Designing a minibinder against a luciferase domain-containing protein

The binder covers a patch of strands and neighboring loops on a luciferase domain-containing protein, where histidines and charged side chains mingle with hydrophobic ones. It is a helical protein of 75 residues that docks mainly through its first helix. All structures and outcomes here come from a structural model, so the effects are likely but unverified.

Target sequence: MALSSKRSWIDELLAWPGVTRHPHRFGGIELRFDGREIGHLHGERLADLLFPKPVRDRLLAEGRAKPHHIVPDSGWVSFYIDSEEDIVQAVELFRLKYDLMTAKRNERSAGEET

Starting binder: NEEEEEEEEEYIKDLAMEAVLEYLYYGGRKNVSYEEIKKLVKKEYKKLRKRNGADPEVEAPESFVRKVYKKYKKQ

Co-folded model of the target and the binder:
Amino acid sequence: MALSSKRSWIDELLAWPGVTRHPHRFGGIELRFDGREIGHLHGERLADLLFPKPVRDRLLAEGRAKPHHIVPDSGWVSFYIDSEEDIVQAVELFRLKYDLMTAKRNERSAGEET
Amino acid sequence: NEEEEEEEEEYIKDLAMEAVLEYLYYGGRKNVSYEEIKKLVKKEYKKLRKRNGADPEVEAPESFVRKVYKKYKKQ
Repeated sequence: MALSSKRSWIDELLAWPGVTRHPHRFGGIELRFDGREIGHLHGERLADLLFPKPVRDRLLAEGRAKPHHIVPDSGWVSFYIDSEEDIVQAVELFRLKYDLMTAKRNERSAGEET
Repeated sequence: NEEEEEEEEEYIKDLAMEAVLEYLYYGGRKNVSYEEIKKLVKKEYKKLRKRNGADPEVEAPESFVRKVYKKYKKQ
């Protein structure tokens, strides 16, 4: 019962077009869009996502994520997941990254047609 | 285009740096030599270039290897 009720938010991400699940080191989960990493999870309690620096800076300023726990001066952010409200925020961070990635793919496709 | 390639290069470098440093730190590796870090960086960089659709034969720049090493040493 309890374990099966937990899977819904990661399964929700996997339902997004082009998203696949892969092993991440030390038993983690890595989510990719068209083979490129969206972000990864350590024990479903820590999410790490790589953003363009301006987006990363805004997320930090808004309190939506913390500097990455190993490379704090990079485009990476870390987000710690303890509550159901944290799960909502984590999904929103993954969605933000996914939307940036899909927008980038569409730009490449449009450039090829022109 | 050149702007897109530069953005992808920075993205791949950030991916590789996190991968190497995470591996070393969570693995409890101490006193890792520059040459071993260079090998790790080159391996991860090549893998991540291939995964991200870039030419895997482009070598990791030496300046990037040194940056990763300096960050490892600061811990």

Mutations are always in the binder. Each design is compared with the working design, the best so far, which is initially the starting binder.

Design 1. What does E4L+E18K+N52Y do? Binder Glu18 forms a salt bridge with target Arg25 and hydrogen bonds with His40 and His68, while lying near the target's like-charged Asp48. Binder Glu4 grazes target Lys104, and binder Asn52 meets target Arg36. Prediction: affinity is lower. Lys18 pairs with target Asp48 but faces the positive Arg25 and loses the His68 hydrogen bond, probably a poor trade.

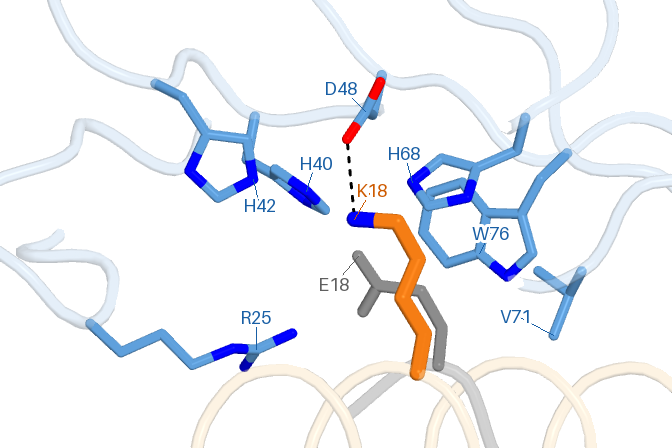
E18K near target Arg25, Asp48 and His68, with the old side chain gray, the new one orange and target residues blue. The close-ups each come from a single predicted structure, whose polar contacts are dashed; a bond that most other predictions lack is treated as absent in the text.

Design 2. How does E7Y+R51Y+Q75E fare? Binder Glu7 and Arg51 form salt bridges with target Lys104 and Glu30, respectively, and binder Gln75 brushes target Ile70. Prediction: the modelled interaction gets weaker. Tyr7 rests on target Pro52 and Tyr51 only skims target Arg36, which may not make up for the lost salt bridges.

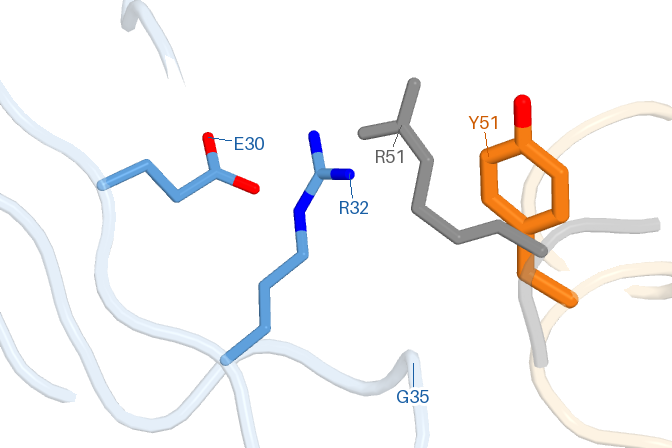
R51Y beside target Glu30, Arg32 and Gly35.

Design 3. What follows from L15F+E18K? Binder Leu15 lies against target Leu50 and Trp76, and binder Glu18 pairs with target Arg25. Prediction: the complex is strongly destabilized. Phe15 adds contact with target Glu37, but Lys18 again faces a like charge, and binder Glu22 loses its hydrogen bonds to target His24 and His42. Disruption of this polar network is a plausible cause.

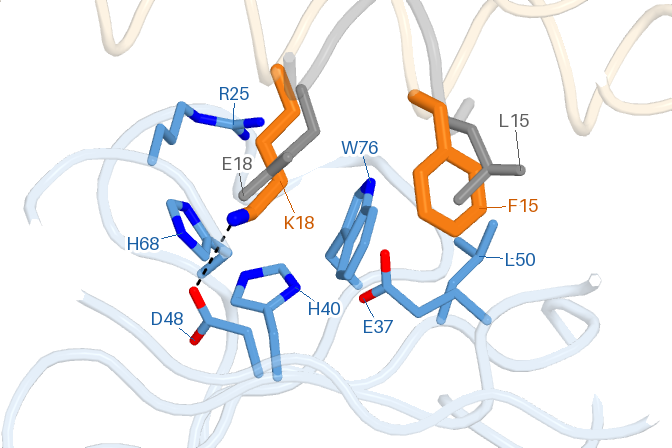
E18K and L15F among target Arg25, Glu37, Leu50 and Trp76.

Design 4. What about L15V+E18K+Y23T? Binder Leu15 and Glu18 both touch target Trp76, while binder Tyr23 grazes target Arg25 and Phe26. Prediction: this design underperforms in silico. The shorter Val15 hardly reaches target Leu50 and Trp76, and Lys18 repeats the charge conflict. Either could contribute.

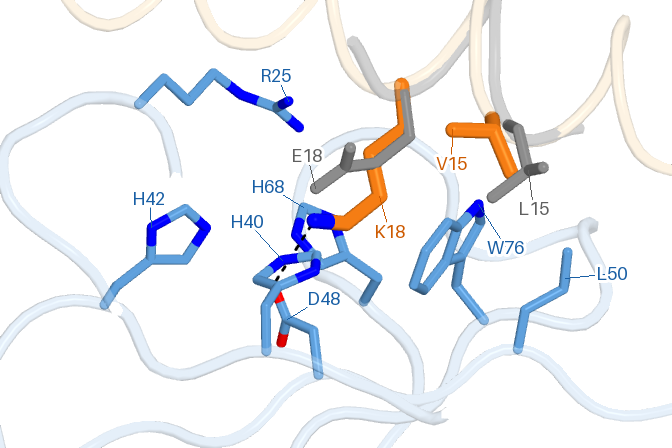
E18K and L15V near target Arg25, Asp48, Leu50 and Trp76.

Design 5. How does E18D+Y23N compare? Binder Glu18 reaches target Arg25, His40, His68, Val71 and Trp76, whereas binder Tyr23 makes only glancing contact. Prediction: binding is less likely, by the model. Asp18 keeps the salt bridge but loses target His40 and Val71, suggesting that length matters here as well as charge.

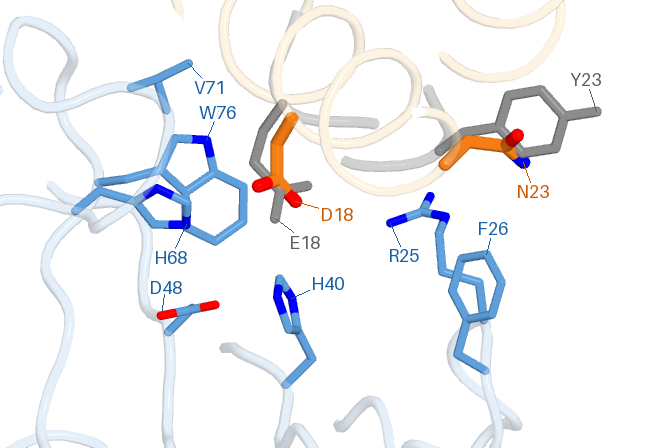
E18D and Y23N with target Arg25, Phe26, His40 and Val71.

Design 6. What is the effect of A19G+L21V+N52H? Binder Ala19 skims target Arg25, binder Leu21 rests on target Ile70, and binder Asn52 hydrogen-bonds through its backbone to target Arg36. Prediction: the mutations destabilize the complex. His52 adds a hydrogen bond to target Arg36 and Val21 still meets Ile70, but binder Glu18 loses its salt bridge. Glycine may also loosen the helix.

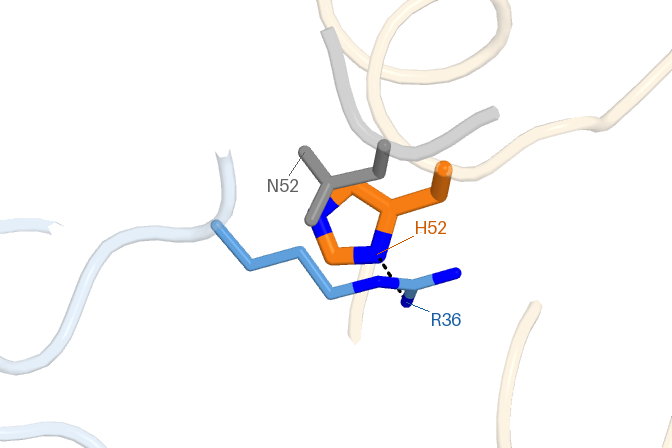
N52H next to target Arg36.

Design 7. What happens with E18D+E22Y+Q75P? Binder Glu18 and Glu22 both pair with target Arg25, and Glu22 hydrogen-bonds to target His24 and His42. Binder Gln75 is peripheral. Prediction: affinity is much lower. Tyr22 keeps the His42 bond and leans on target Phe26, but neither it nor Asp18 forms a salt bridge with target Arg25, which probably explains much of the drop.

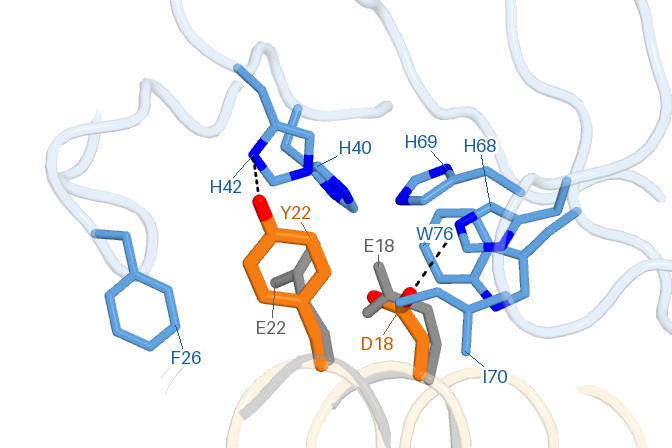
E22Y and E18D near target Phe26, His42, His68 and Ile70.

Design 8. How does D14E+L15F+L48Y fare? Binder Asp14 and Leu15 both contact target Leu50 and Trp76, while binder Leu48 has no steady partner. Prediction: the modelled interaction gets stronger, and this becomes the working design. Glu14 reaches the backbone of target Gly75 with a hydrogen bond, Phe15 extends to target Glu37, and Tyr48 brushes target Arg25 and Glu37. Longer side chains may fill the interface better, though no single mutation can be credited.

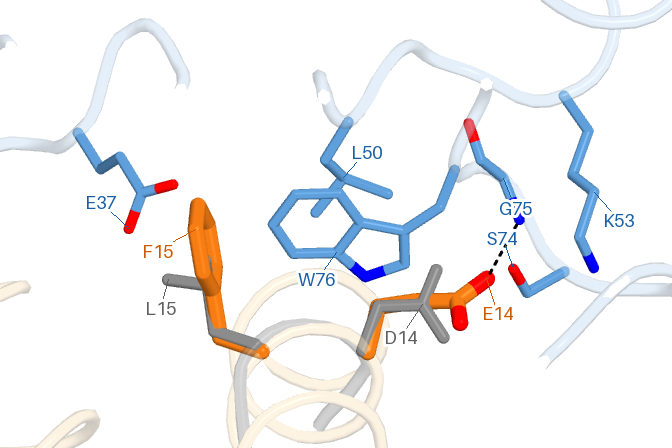
D14E and L15F with target Glu37, Leu50, Gly75 and Trp76.

Design 9. What does Y25R+R51M do? Binder Tyr25 lies on target Ile70. Binder Arg51 pairs with target Glu30 but sits near the like-charged Arg32. Prediction: the complex is stabilized, and both mutations join the working design. The binder's new Arg25 keeps the Ile70 contact, and Met51 settles against target Arg36 and Glu37. A flexible, neutral side chain may suit this patch of mixed charges, although Y25R could contribute too.

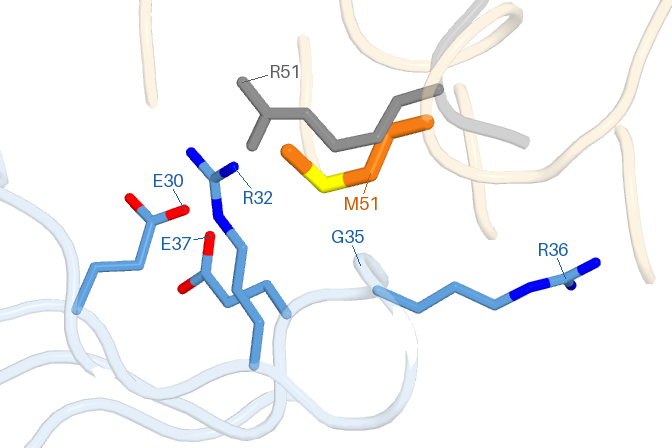
R51M amid target Glu30, Arg32, Arg36 and Glu37.

Design 10. What follows from M51E+A60P? Binder Met51 rests on target Arg36 and Glu37, and binder Ala60 lies in a loop without steady target contact. Prediction: affinity is lower. Glu51 gives up that packing and pairs with target Arg32, but lies near Glu30. Either charge at this position seems to meet a repelling neighbor. The proline may also alter its loop.

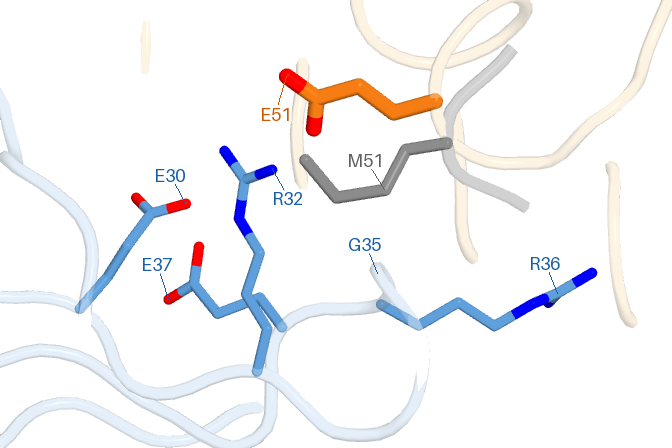
M51E amid target Glu30, Arg32, Arg36 and Glu37.

Design 11. How does M17Q+A19Y compare? Binder Met17 sits against target Val71, and binder Ala19 just reaches target Arg25. Prediction: binding is far less likely, by the model. Gln17 still touches Val71, and Tyr19 contacts target His24 and hydrogen-bonds to Arg25, yet binder Met51 loses its packing. Crowding by the tyrosine or the polarity of glutamine may hurt, but the contacts do not explain so large a drop.

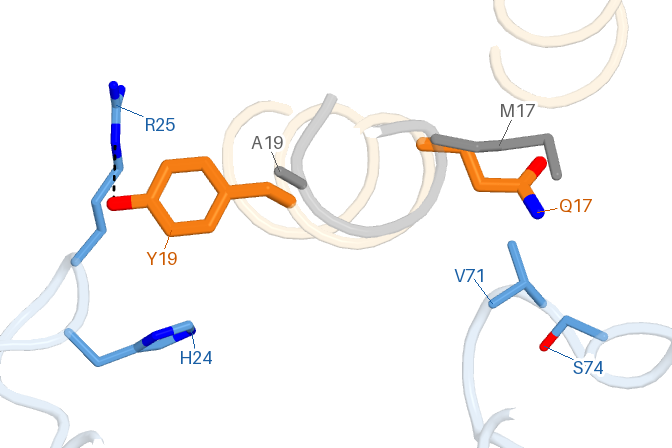
A19Y and M17Q beside target His24, Arg25 and Val71.

Design 12. What about E4L+Y11D+R25H? Binder Glu4 grazes target Lys104, binder Tyr11 touches target Leu50 and hydrogen-bonds to Lys97, and binder Arg25 lies on target Ile70. Prediction: affinity is about the same, so the working design stays. Asp11 keeps Leu50 without the hydrogen bond, His25 keeps Ile70, and Leu4 meets Lys104. New salt bridges from binder Glu7 and Glu8 may offset the losses.

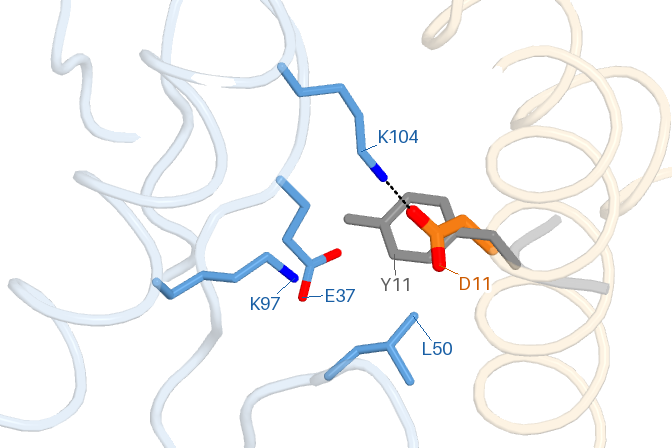
Y11D with target Glu37, Leu50, Lys97 and Lys104.

Design 13. What happens with Y11F+E14L+F15R? All three original binder residues contact target Leu50. Binder Tyr11 also hydrogen-bonds to target Lys97, and binder Glu14 to the backbone of target Gly75. Prediction: the modelled interaction gets much weaker. Phe11 and Leu14 cannot make those bonds. Arg15 pairs with target Glu37 but leaves Trp76 and approaches Lys97, so its charge probably fits poorly on this partly hydrophobic surface.

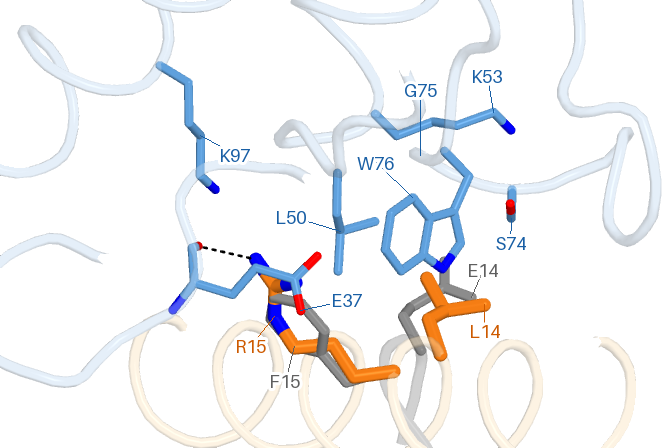
E14L and F15R near target Glu37, Gly75, Trp76 and Lys97.

Design 14. What is the effect of F15H+L21I+R25W? Binder Phe15 spans target Glu37, Leu50 and Trp76, while binder Leu21 and Arg25 flank target Ile70. Prediction: this design underperforms in silico. Ile21 and Trp25 keep the Ile70 contact, but His15 and binder Tyr11 both lose target Leu50. Poorer coverage of that leucine is a likely reason.

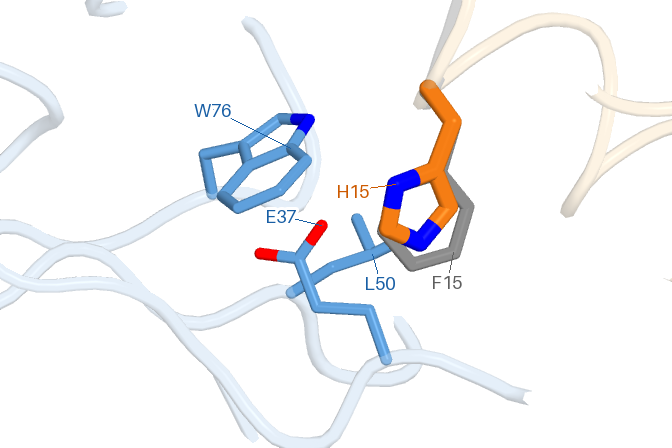
F15H beside target Glu37, Leu50 and Trp76.

Design 15. How does E14H+F15N+E18Y fare? Binder Glu14, Phe15 and Glu18 all contact target Trp76, and Glu18 also pairs with target Arg25. Prediction: the complex is greatly destabilized. The model finds no reliable pose, so new contacts cannot be described. Replacing three central residues together probably removes too much packing and polar bonding.

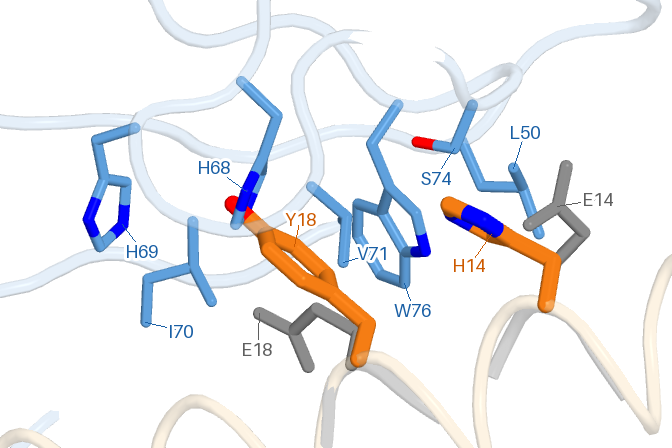
E18Y and E14H laid onto the earlier design's pose, near target Leu50, His68 and Trp76.

Design 16. What does Y11D+L40M do? Binder Tyr11 meets target Leu50 and Lys97, and binder Leu40 has no lasting target contact. Prediction: affinity is essentially unchanged, and the working design stays. Asp11 retains Leu50, Met40 finds no partner, and binder Glu7 again pairs with target Lys104. The tyrosine's hydrogen bond appears dispensable.

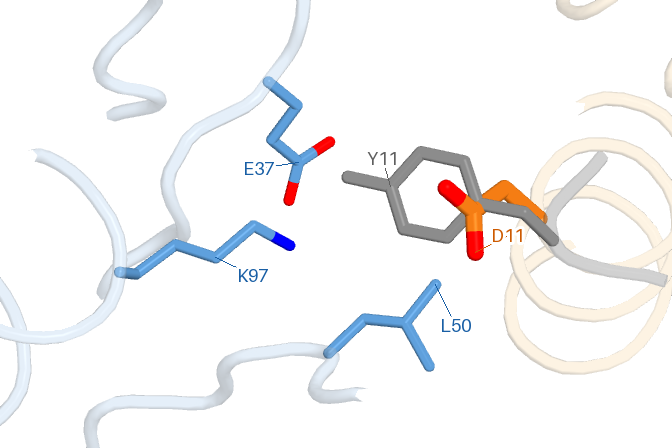
Y11D near target Glu37, Leu50 and Lys97.

The best overall is design 9, which carries D14E+L15F+Y25R+L48Y+R51M. It outperforms the starting binder in silico, and the model is confident in its interface.

Final binder: NEEEEEEEEEYIKEFAMEAVLEYLRYGGRKNVSYEEIKKLVKKEYKKYRKMNGADPEVEAPESFVRKVYKKYKKQ

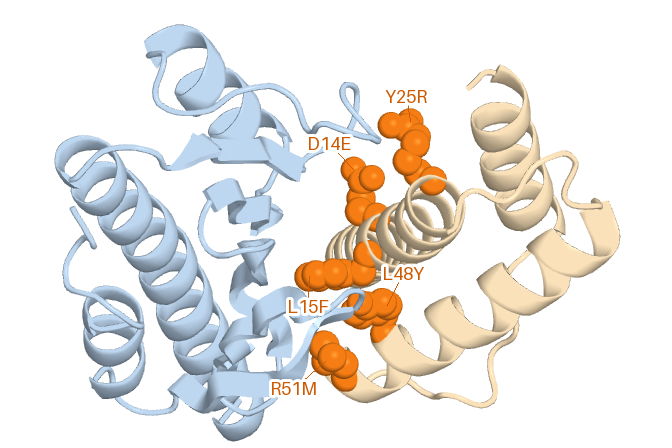
The final complex, with the target pale blue, the binder pale orange and side chains that differ from the start as orange spheres.

The predictions favor glutamates at binder positions 18 and 22, long enough to pair with target Arg25 and bond to the surrounding histidines. They favor covering target Leu50 and Trp76 with a large hydrophobic residue at 15, beside a glutamate at 14 that reaches the backbone of target Gly75. Binder Met17 and Leu21 cover target Val71 and Ile70, and a neutral, flexible methionine at 51 suits target Arg36 and Glu37. Binder positions 11 and 25 appear more tolerant.

The predictions argue against reversing or shortening the acid at 18, replacing either central glutamate with tyrosine, placing a small or polar residue at 15, and putting glycine or a bulky ring at 19. Because every design changes several residues at once, each of these preferences remains an inference.